# Substitutions in an antibody Fv against a Methanobrevibacter 4Fe-4S binding protein

The target was a 4Fe-4S binding protein from Methanobrevibacter sp., possibly a single domain of it.

Target sequence: MLQILVDEDKCTGCGECYEICPKAAKIWKVDRVAHILDLRYCHVCTLCAMECPEQCIKIIRPGQEG

The binder was an antibody Fv with a heavy chain (HC) and a light chain (LC).

Starting sequences: VH: QVQLVESGGGVVQPGGSLRLSCAASGFTSSDYYDHWVRQVPGKGLEWVAIIFWLSDFKYYADSVQGRFTISRDNSKKTLFLRMNSLRAEDTAVYYCAKHRRGIHGFNYWGQGTLVTVSS VL: DIQMTQSPSTLSASVGDRVTITCRASQGISNNLAWYQQKPGKAPKLLIYKASTLQSGVPSRFSGSGSGTEFTLTITSLQPEDFATYYCQQFTYLTTFGQGTKVEIK

Backbone model:
Amino acid sequence: MLQILVDEDKCTGCGECYEICPKAAKIWKVDRVAHILDLRYCHVCTLCAMECPEQCIKIIRPGQEG
Amino acid sequence: QVQLVESGGGVVQPGGSLRLSCAASGFTSSDYYDHWVRQVPGKGLEWVAIIFWLSDFKYYADSVQGRFTISRDNSKKTLFLRMNSLRAEDTAVYYCAKHRRGIHGFNYWGQGTLVTVSS
Amino acid sequence: DIQMTQSPSTLSASVGDRVTITCRASQGISNNLAWYQQKPGKAPKLLIYKASTLQSGVPSRFSGSGSGTEFTLTITSLQPEDFATYYCQQFTYLTTFGQGTKVEIK
């Protein structure tokens, strides 16, 4: 199952993940930190992880757990 | 004067293994994403893998997932690609490439190392 | 996978010509499109990223345009050193490259 894991201790709430995501309103909510809403809309492009300045976003694709 | 130099290519039989290296020099910071990209001689480019410089996250193309492992040694400024269970379709020139966050393209490349998988 | 389709596959041109290469994405990629030049035996060289941003050190005769699914690389006065193969690359989804466009001397 697809997972997107946010390390809230490192996240600054900058919103770069929201800004880069093609489905931002369905997938992300950003306040003090970033939160995942609904991954059914995610196409697994990985740009949110790559644009995060703190590198606090990890993507685990189905079949790539571990 | 930054430079990336790949090494470790060669001829190997199907099912065999190789480890490629990419030595980086002249870079003044470590905040680059590192990639491997391959190209069958006379053909187009295929992205292979990425490793994140801070979090150490790794991602692979489906064609190599489970067979290839990207890694690095930050103290030696060296990127690696370990390739197991090699197949004829893995024959290619392998490049290492770098970019910073926000540069949506690979702005530094090595000159490549040839891997030939033949029976 | 996002398929990137370039056209034409091969283009014959003379020094001084205006050359246009197109790249089409199978899904919208916003402006997350890069262009590369590659000469035989050499690594690709980044020309354009984010569809229209010229990479440092690239001559101003190169320009890029487009967004969404349709993108164009233009060379406004072809020079002898511009005979090469050109690739587009999408960055929005697991990165993929176009099949290439070879620019040959006429």

The site lay mainly between target His43 and Gln64, across helix, strand and loop, and mixed hydrophobic with polar and charged side chains. Binder residues are marked HC or LC and numbered sequentially along each chain, not by an antibody scheme; unmarked residues belong to the target.

All structures and binding outcomes here are computational predictions, not assay results. Each mutant was built on, and compared with, the best design so far, called the baseline.

## 1. HC Tyr59→Phe

HC Tyr59, in CDR-H2, packed against Ile59 and hydrogen-bonded to its backbone. With phenylalanine there, the predicted outcome for binding was a steep decline, and the starting design remained the baseline.

The mutant could not be placed confidently on the target. Phenylalanine lacks only the hydroxyl, so that group's bond to the backbone was probably an important anchor.

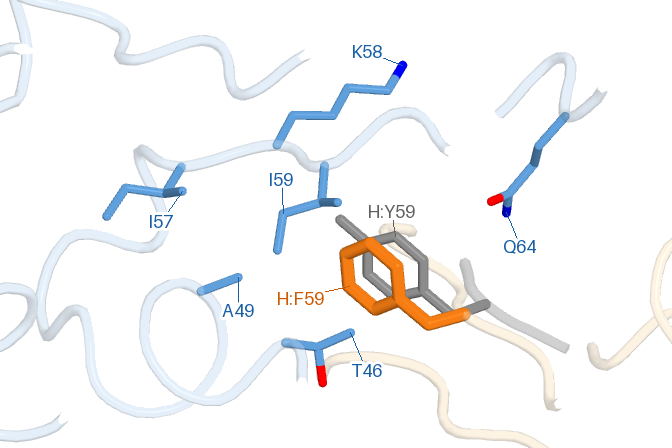
HC Tyr59→Phe near target Ile57, Lys58 and Ile59, with the old side chain gray, the new one orange and target residues blue. Each close-up shows one of several predicted models, with close polar atoms joined by dashes; the text counts only contacts that most of the models share.

## 2. HC Phe57→Ile

HC Phe57, also in CDR-H2, rested on Ile57 and Lys58. Carrying isoleucine instead, the Fv was predicted to bind more weakly than the baseline, and the substitution was dropped.

No reliable pose emerged to explain this. Isoleucine is also hydrophobic, but its branch close to the backbone may have fitted poorly.

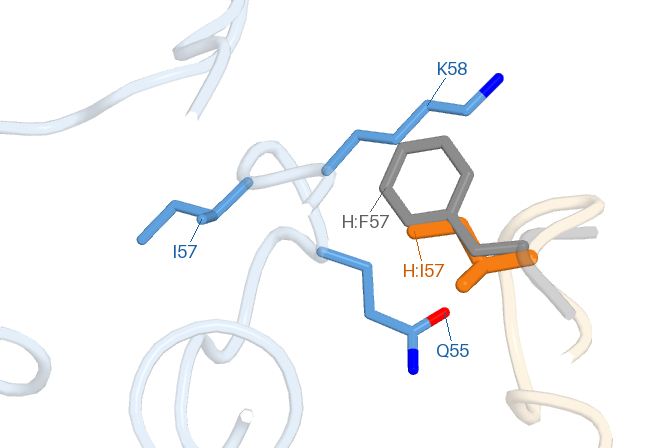
HC Phe57→Ile beside target Gln55, Ile57 and Lys58.

## 3. HC Arg101→Phe/HC Gly102→Arg/LC Tyr93→Ile

In CDR-H3, HC Arg101 lay against Glu51 and Pro53, and HC Gly102 grazed Glu51. LC Tyr93, in CDR-L3, touched His43. Predicted affinity showed a large improvement, and this mutant became the baseline.

HC Phe101 covered Glu51, Cys52 and Pro53, while HC Arg102 formed salt bridges with Glu16 and Glu51. LC Ile93 packed on Thr46 and Met50, its backbone hydrogen-bonding to Thr46. Elsewhere, HC Leu54 gained Glu54, HC Ile50 and HC Phe52 left Met50, and HC Tyr60 lost its bond to Arg61. Better charge pairing and nonpolar packing plausibly outweighed the losses, though no single substitution could be credited.

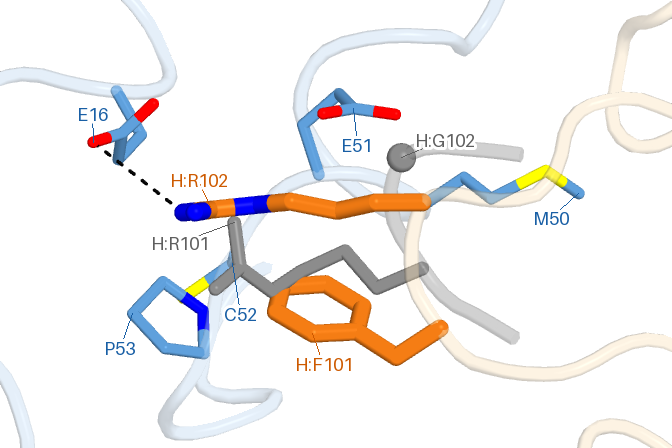
HC Arg101→Phe/HC Gly102→Arg with target Glu16, Glu51, Cys52 and Pro53.

## 4. HC Trp53→Tyr/HC Tyr59→Trp/LC Phe91→Leu

HC Trp53 packed on Gln55, HC Tyr59 held Ile59, and LC Phe91 sat on Met50. Together, the substitutions severely compromised predicted affinity and were discarded.

HC Tyr53 stayed on Gln55, adding a backbone hydrogen bond, and HC Trp59 preserved both the packing and the bond at Ile59. LC Leu91, however, lost Met50 and only brushed Leu47. That loss was a plausible cause, although the bulkier HC Trp59 may also have contributed.

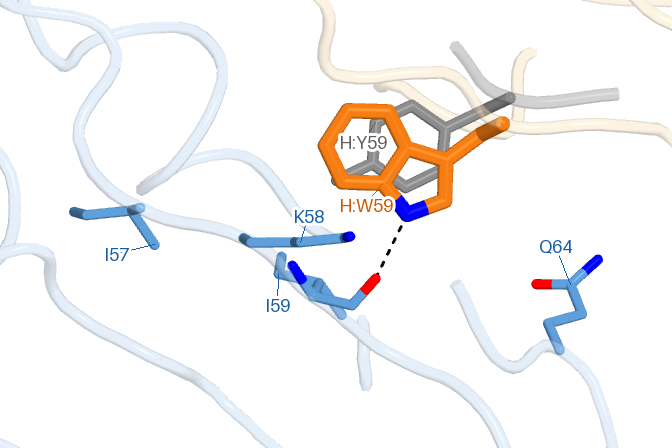
HC Tyr59→Trp among target Ile57, Lys58, Ile59 and Gln64.

## 5. LC Asn32→Ile

LC Asn32, in CDR-L1, leaned on Leu47. With isoleucine in its place, predicted binding was essentially unchanged, and the baseline stood.

LC Ile32 touched the same leucine. A more hydrophobic partner apparently offered little, perhaps because this contact was peripheral.

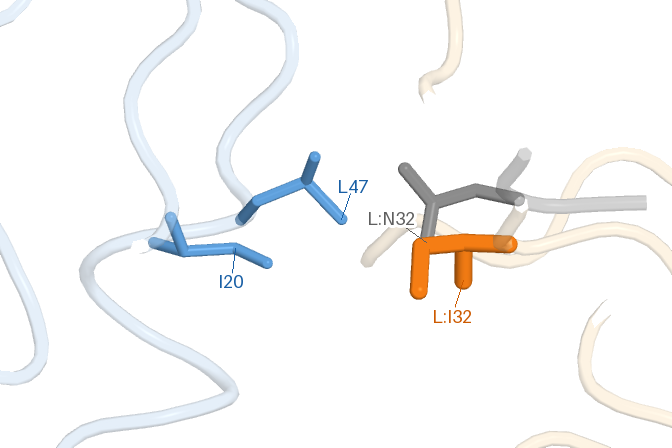
LC Asn32→Ile near target Ile20 and Leu47.

## 6. HC Phe57→Tyr/HC Phe101→Arg/LC Ile93→Tyr

HC Phe57 contacted Ile57 and Lys58, HC Phe101 spanned Glu51 to Pro53, and LC Ile93 engaged Thr46 and Met50. With one new tyrosine and two reversions, the Fv was expected to be a weaker binder, and the baseline was retained.

HC Tyr57 kept the same partners. HC Arg101 formed a salt bridge with Glu51 but missed Cys52, and HC Arg102 lost its own bridge to Glu51. LC Tyr93 moved to His43 and Val44. The arginines may have competed for one glutamate while useful packing was given up.

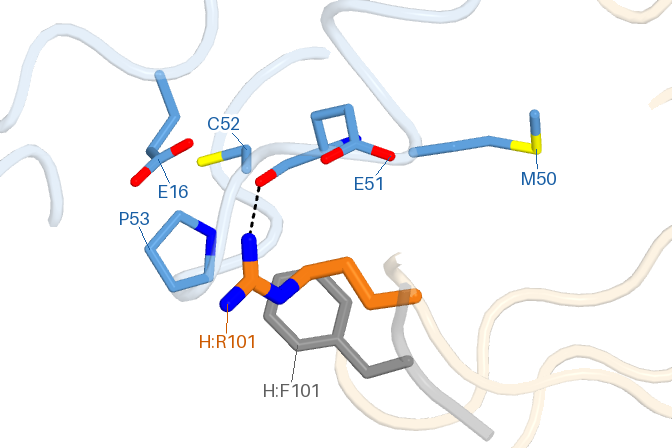
HC Phe101→Arg with target Glu16, Glu51, Cys52 and Pro53.

## 7. HC Ser55→Thr/LC Asn32→Val/LC Leu94→Glu

HC Ser55 touched Gln55 and bonded to it through the backbone, LC Asn32 met Leu47, and LC Leu94 packed on Arg61. Computed affinity fell far below the baseline, so none of these substitutions was kept.

The complex was too uncertain to reveal a cause. Glutamate might seem a natural partner for Arg61, but there was no dependable evidence that they paired.

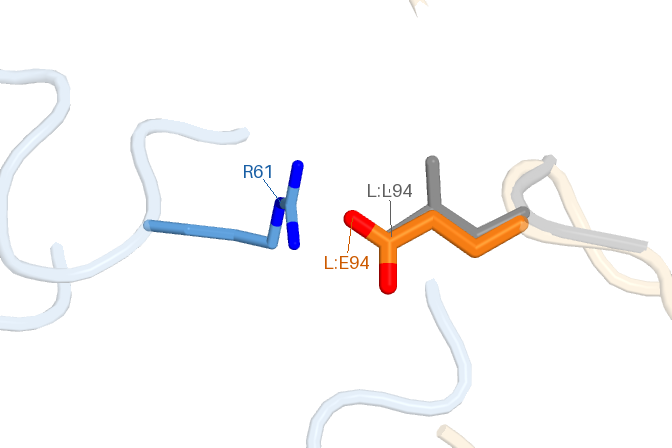
LC Leu94→Glu beside target Arg61, with the mutant laid onto the earlier design's pose.

## 8. HC Phe52→Leu

HC Phe52, in CDR-H2, packed against Ala49 and Gln55. The leucine substitution compromised predicted affinity and was not carried forward.

HC Leu52 retained only Gln55. LC Ile93 picked up Ala49 and LC Thr92 bonded to Thr46, evidently without compensating. The phenyl ring probably filled this space better than the smaller leucine.

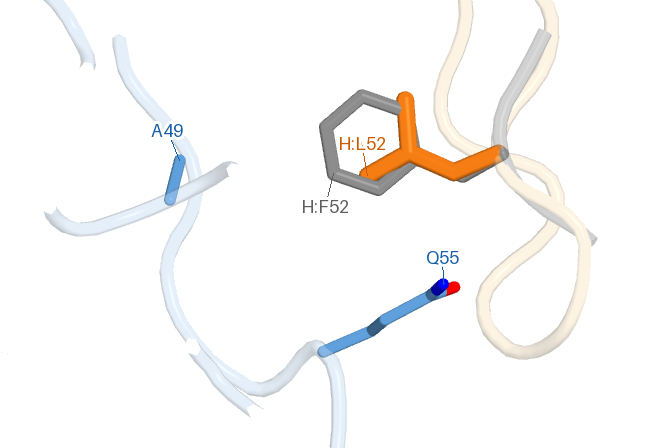
HC Phe52→Leu with target Ala49 and Gln55.

## 9. HC Tyr33→Phe/HC Ser55→Arg/HC Phe57→Leu

HC Tyr33, in CDR-H1, packed on Met50 and hydrogen-bonded to its backbone and to Gln55. HC Ser55 contacted Gln55, and HC Phe57 lay on Ile57 and Lys58. The predicted outcome was an improvement, making this the new baseline.

HC Phe33 kept the Met50 packing without the hydrogen bonds, and HC Leu57 settled on Gln55 and Lys58. HC Arg55 held on to Gln55 and added a salt bridge and a hydrogen bond with Glu54, despite lying against the like-charged Lys10. Reaching Glu54 may have helped, but it was not tested alone. Unlike the hydroxyl of HC Tyr59, that of HC Tyr33 appeared dispensable in this combination.

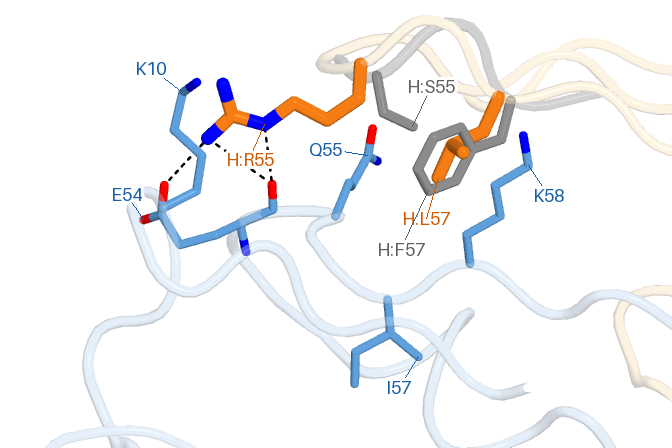
HC Ser55→Arg/HC Phe57→Leu with target Lys10, Glu54, Gln55 and Lys58.

## 10. HC Arg55→Met/HC Leu57→Gln/LC Ile93→Thr

HC Arg55 engaged Lys10, Glu54 and Gln55, HC Leu57 touched Gln55 and Lys58, and LC Ile93 covered Thr46, Ala49 and Met50. Carrying these substitutions, the Fv was predicted to bind less well, and the baseline held.

HC Met55 kept only Gln55. HC Gln57 stayed on Lys58 and bonded to the Ile57 backbone, while LC Thr93 merely grazed Cys45. Losing the salt bridge and the hydrophobic cover probably cost more than the new polar contacts returned.

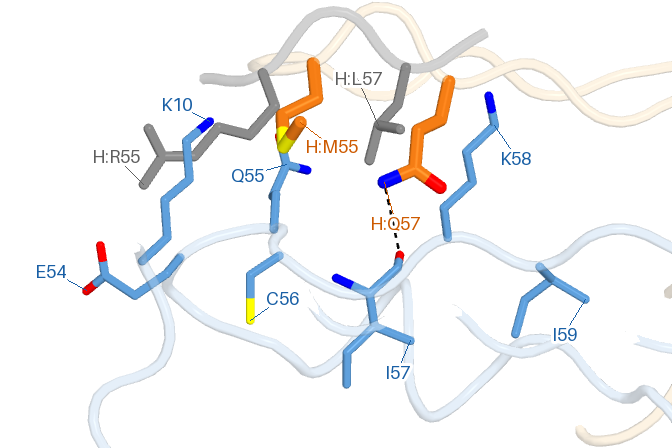
HC Arg55→Met/HC Leu57→Gln near target Glu54, Gln55, Ile57 and Lys58.

## 11. HC Trp53→Phe/HC Leu57→Trp/LC Asn32→Asp

HC Trp53 rested on Gln55, HC Leu57 on Gln55 and Lys58, and LC Asn32 lightly on Leu47. Modelled affinity declined from the baseline, and the mutant was set aside.

HC Phe53 kept Gln55, LC Asp32 packed on Leu47, and HC Trp57 spread from Gln55 to Lys58. Meanwhile HC Arg55 exchanged its Glu54 salt bridge for one with Asp7. The large indole may have displaced it, though the contacts did not clearly explain the decline.

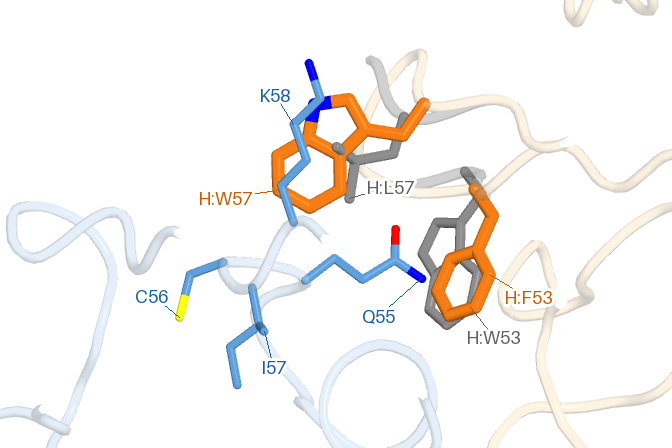
HC Trp53→Phe/HC Leu57→Trp along target Gln55, Cys56, Ile57 and Lys58.

## 12. LC Leu94→Tyr

LC Leu94, in CDR-L3, touched only Arg61. The tyrosine substitution boosted predicted affinity and joined the baseline.

LC Tyr94 packed on both Arg61 and Thr46. Aromatic rings sit well against arginine, and the longer side chain probably helped by spanning the gap to the threonine.

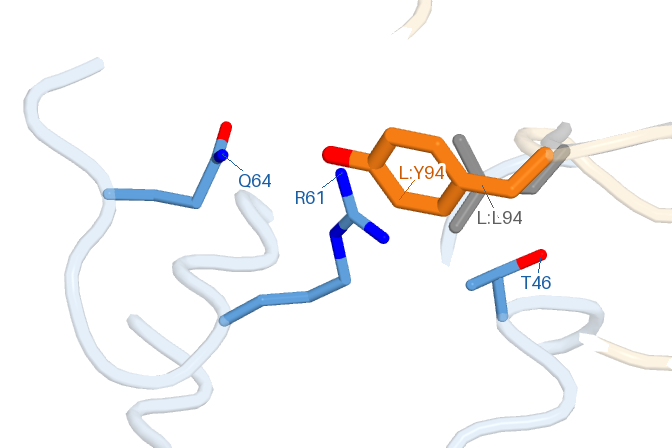
LC Leu94→Tyr with target Thr46, Arg61 and Gln64.

## 13. HC Phe52→Tyr/HC Arg55→His/LC Thr92→Val

HC Phe52 contacted Ala49, Met50 and Gln55, HC Arg55 paired with Glu54, and LC Thr92 touched Cys45. The predicted result was a sharp decline in binding, leaving the baseline in place.

HC Tyr52 lost Ala49 and Met50, and HC Leu57 slipped off Gln55. HC His55 kept its hydrogen bonds but not the salt bridge, while LC Val92 added Leu47. A hydroxyl may have been unwelcome at the nonpolar Ala49–Met50 patch, compounding the lost charge pair.

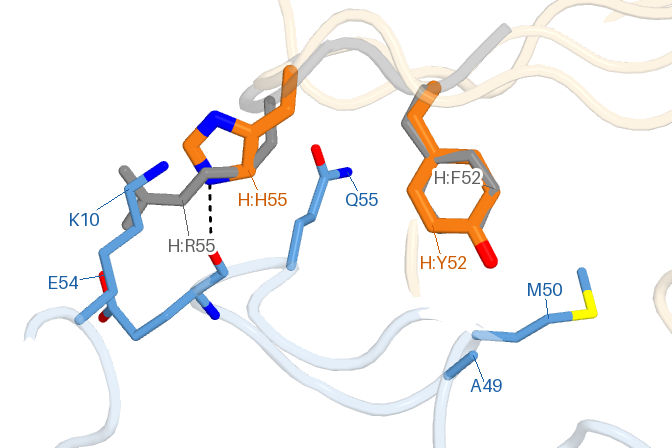
HC Phe52→Tyr/HC Arg55→His near target Ala49, Met50, Glu54 and Gln55.

## 14. HC Arg55→Thr/HC Leu57→Thr/HC His99→Ile

HC Arg55 reached Lys10, Glu54 and Gln55, HC Leu57 lay on Gln55 and Lys58, and HC His99 skimmed Met50. This mutant was expected to bind more weakly than the baseline and went no further.

HC Thr55 retained only Gln55, HC Thr57 only Lys58, and HC Ile99 had no lasting partner. The threonines were probably too short to replace the lost contacts.

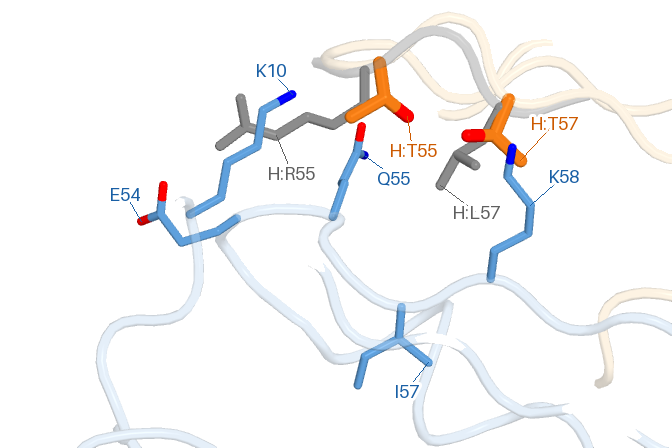
HC Arg55→Thr/HC Leu57→Thr with target Lys10, Glu54, Gln55 and Lys58.

## 15. LC Tyr94→Asn

LC Tyr94 spanned Thr46 and Arg61. With asparagine there, computed affinity dropped, so the tyrosine stayed.

LC Asn94 touched and hydrogen-bonded to Arg61 but no longer reached Thr46. As with leucine at this position, engaging the arginine alone seemed less effective than covering both residues.

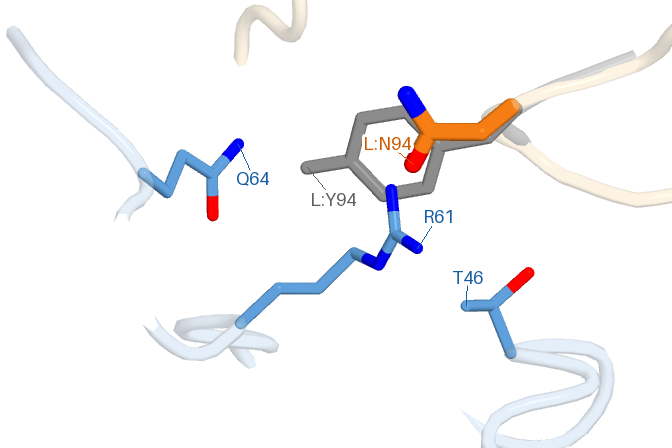
LC Tyr94→Asn with target Thr46, Arg61 and Gln64.

## 16. HC Leu54→Phe/HC His104→Gly/LC Tyr94→Asp

HC Leu54 packed on Glu54 and Gln55, HC His104 hydrogen-bonded to Glu51, and LC Tyr94 covered Thr46 and Arg61. These substitutions greatly weakened predicted affinity and were rejected.

HC Phe54 reproduced the leucine's contacts, but HC Gly104 made no stable contact. LC Asp94 formed a salt bridge with Arg61 and lost Thr46. The new charge pair probably could not offset the missing ring and hydrogen bond.

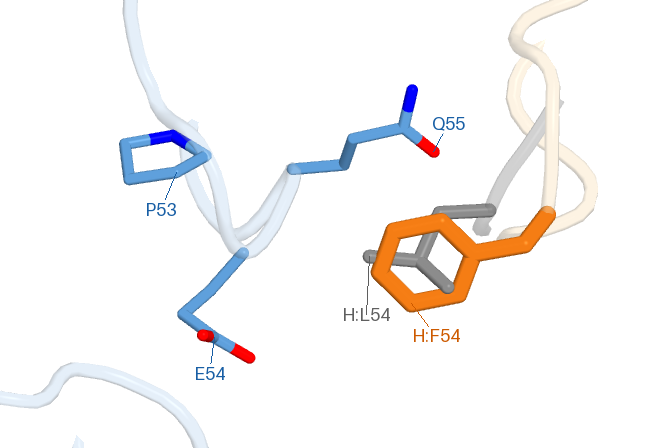
HC Leu54→Phe beside target Pro53, Glu54 and Gln55.

## The final design and the target's preferences

The best design was mutant 12, which also carried the substitutions of mutants 3 and 9. It had a confidently modelled interface and was predicted to bind far better than the starting Fv.

Final sequences: VH: QVQLVESGGGVVQPGGSLRLSCAASGFTSSDYFDHWVRQVPGKGLEWVAIIFWLRDLKYYADSVQGRFTISRDNSKKTLFLRMNSLRAEDTAVYYCAKHRFRIHGFNYWGQGTLVTVSS VL: DIQMTQSPSTLSASVGDRVTITCRASQGISNNLAWYQQKPGKAPKLLIYKASTLQSGVPSRFSGSGSGTEFTLTITSLQPEDFATYYCQQFTIYTTFGQGTKVEIK

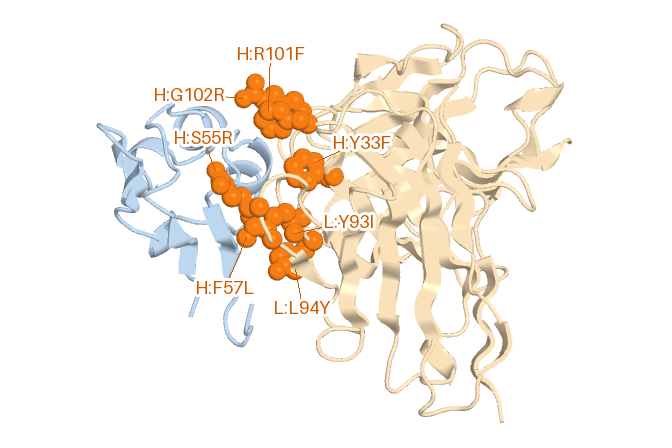
The final complex, with the target pale blue, the binder pale orange and side chains that differ from the start as orange spheres.

The predictions favored nonpolar cover around Met50, supplied by HC Phe33, HC Phe52, LC Phe91 and LC Ile93, with HC Phe101 over Cys52 and Pro53. Around this, they favored arginines facing glutamates, HC Arg102 at Glu16 and Glu51 and HC Arg55 at Glu54, with HC His104 also bonding to Glu51. HC Leu57 was accommodated against Gln55 and Lys58. Most of these preferences were inferred from combined substitutions.

Single substitutions gave the clearest guidance: a tyrosine at HC 59 to bond to the Ile59 backbone, a phenyl ring at HC 52, and a large aromatic at LC 94 spanning Thr46 and Arg61. LC 32 seemed to matter little.

The predictions argued against removing the HC 59 hydroxyl, shrinking HC 52, or placing side chains branched near the backbone at HC 57. Designs that gave up the arginine at HC 55, or traded the LC 94 ring for a small polar or acidic residue, also fared worse, even when new hydrogen bonds or salt bridges appeared.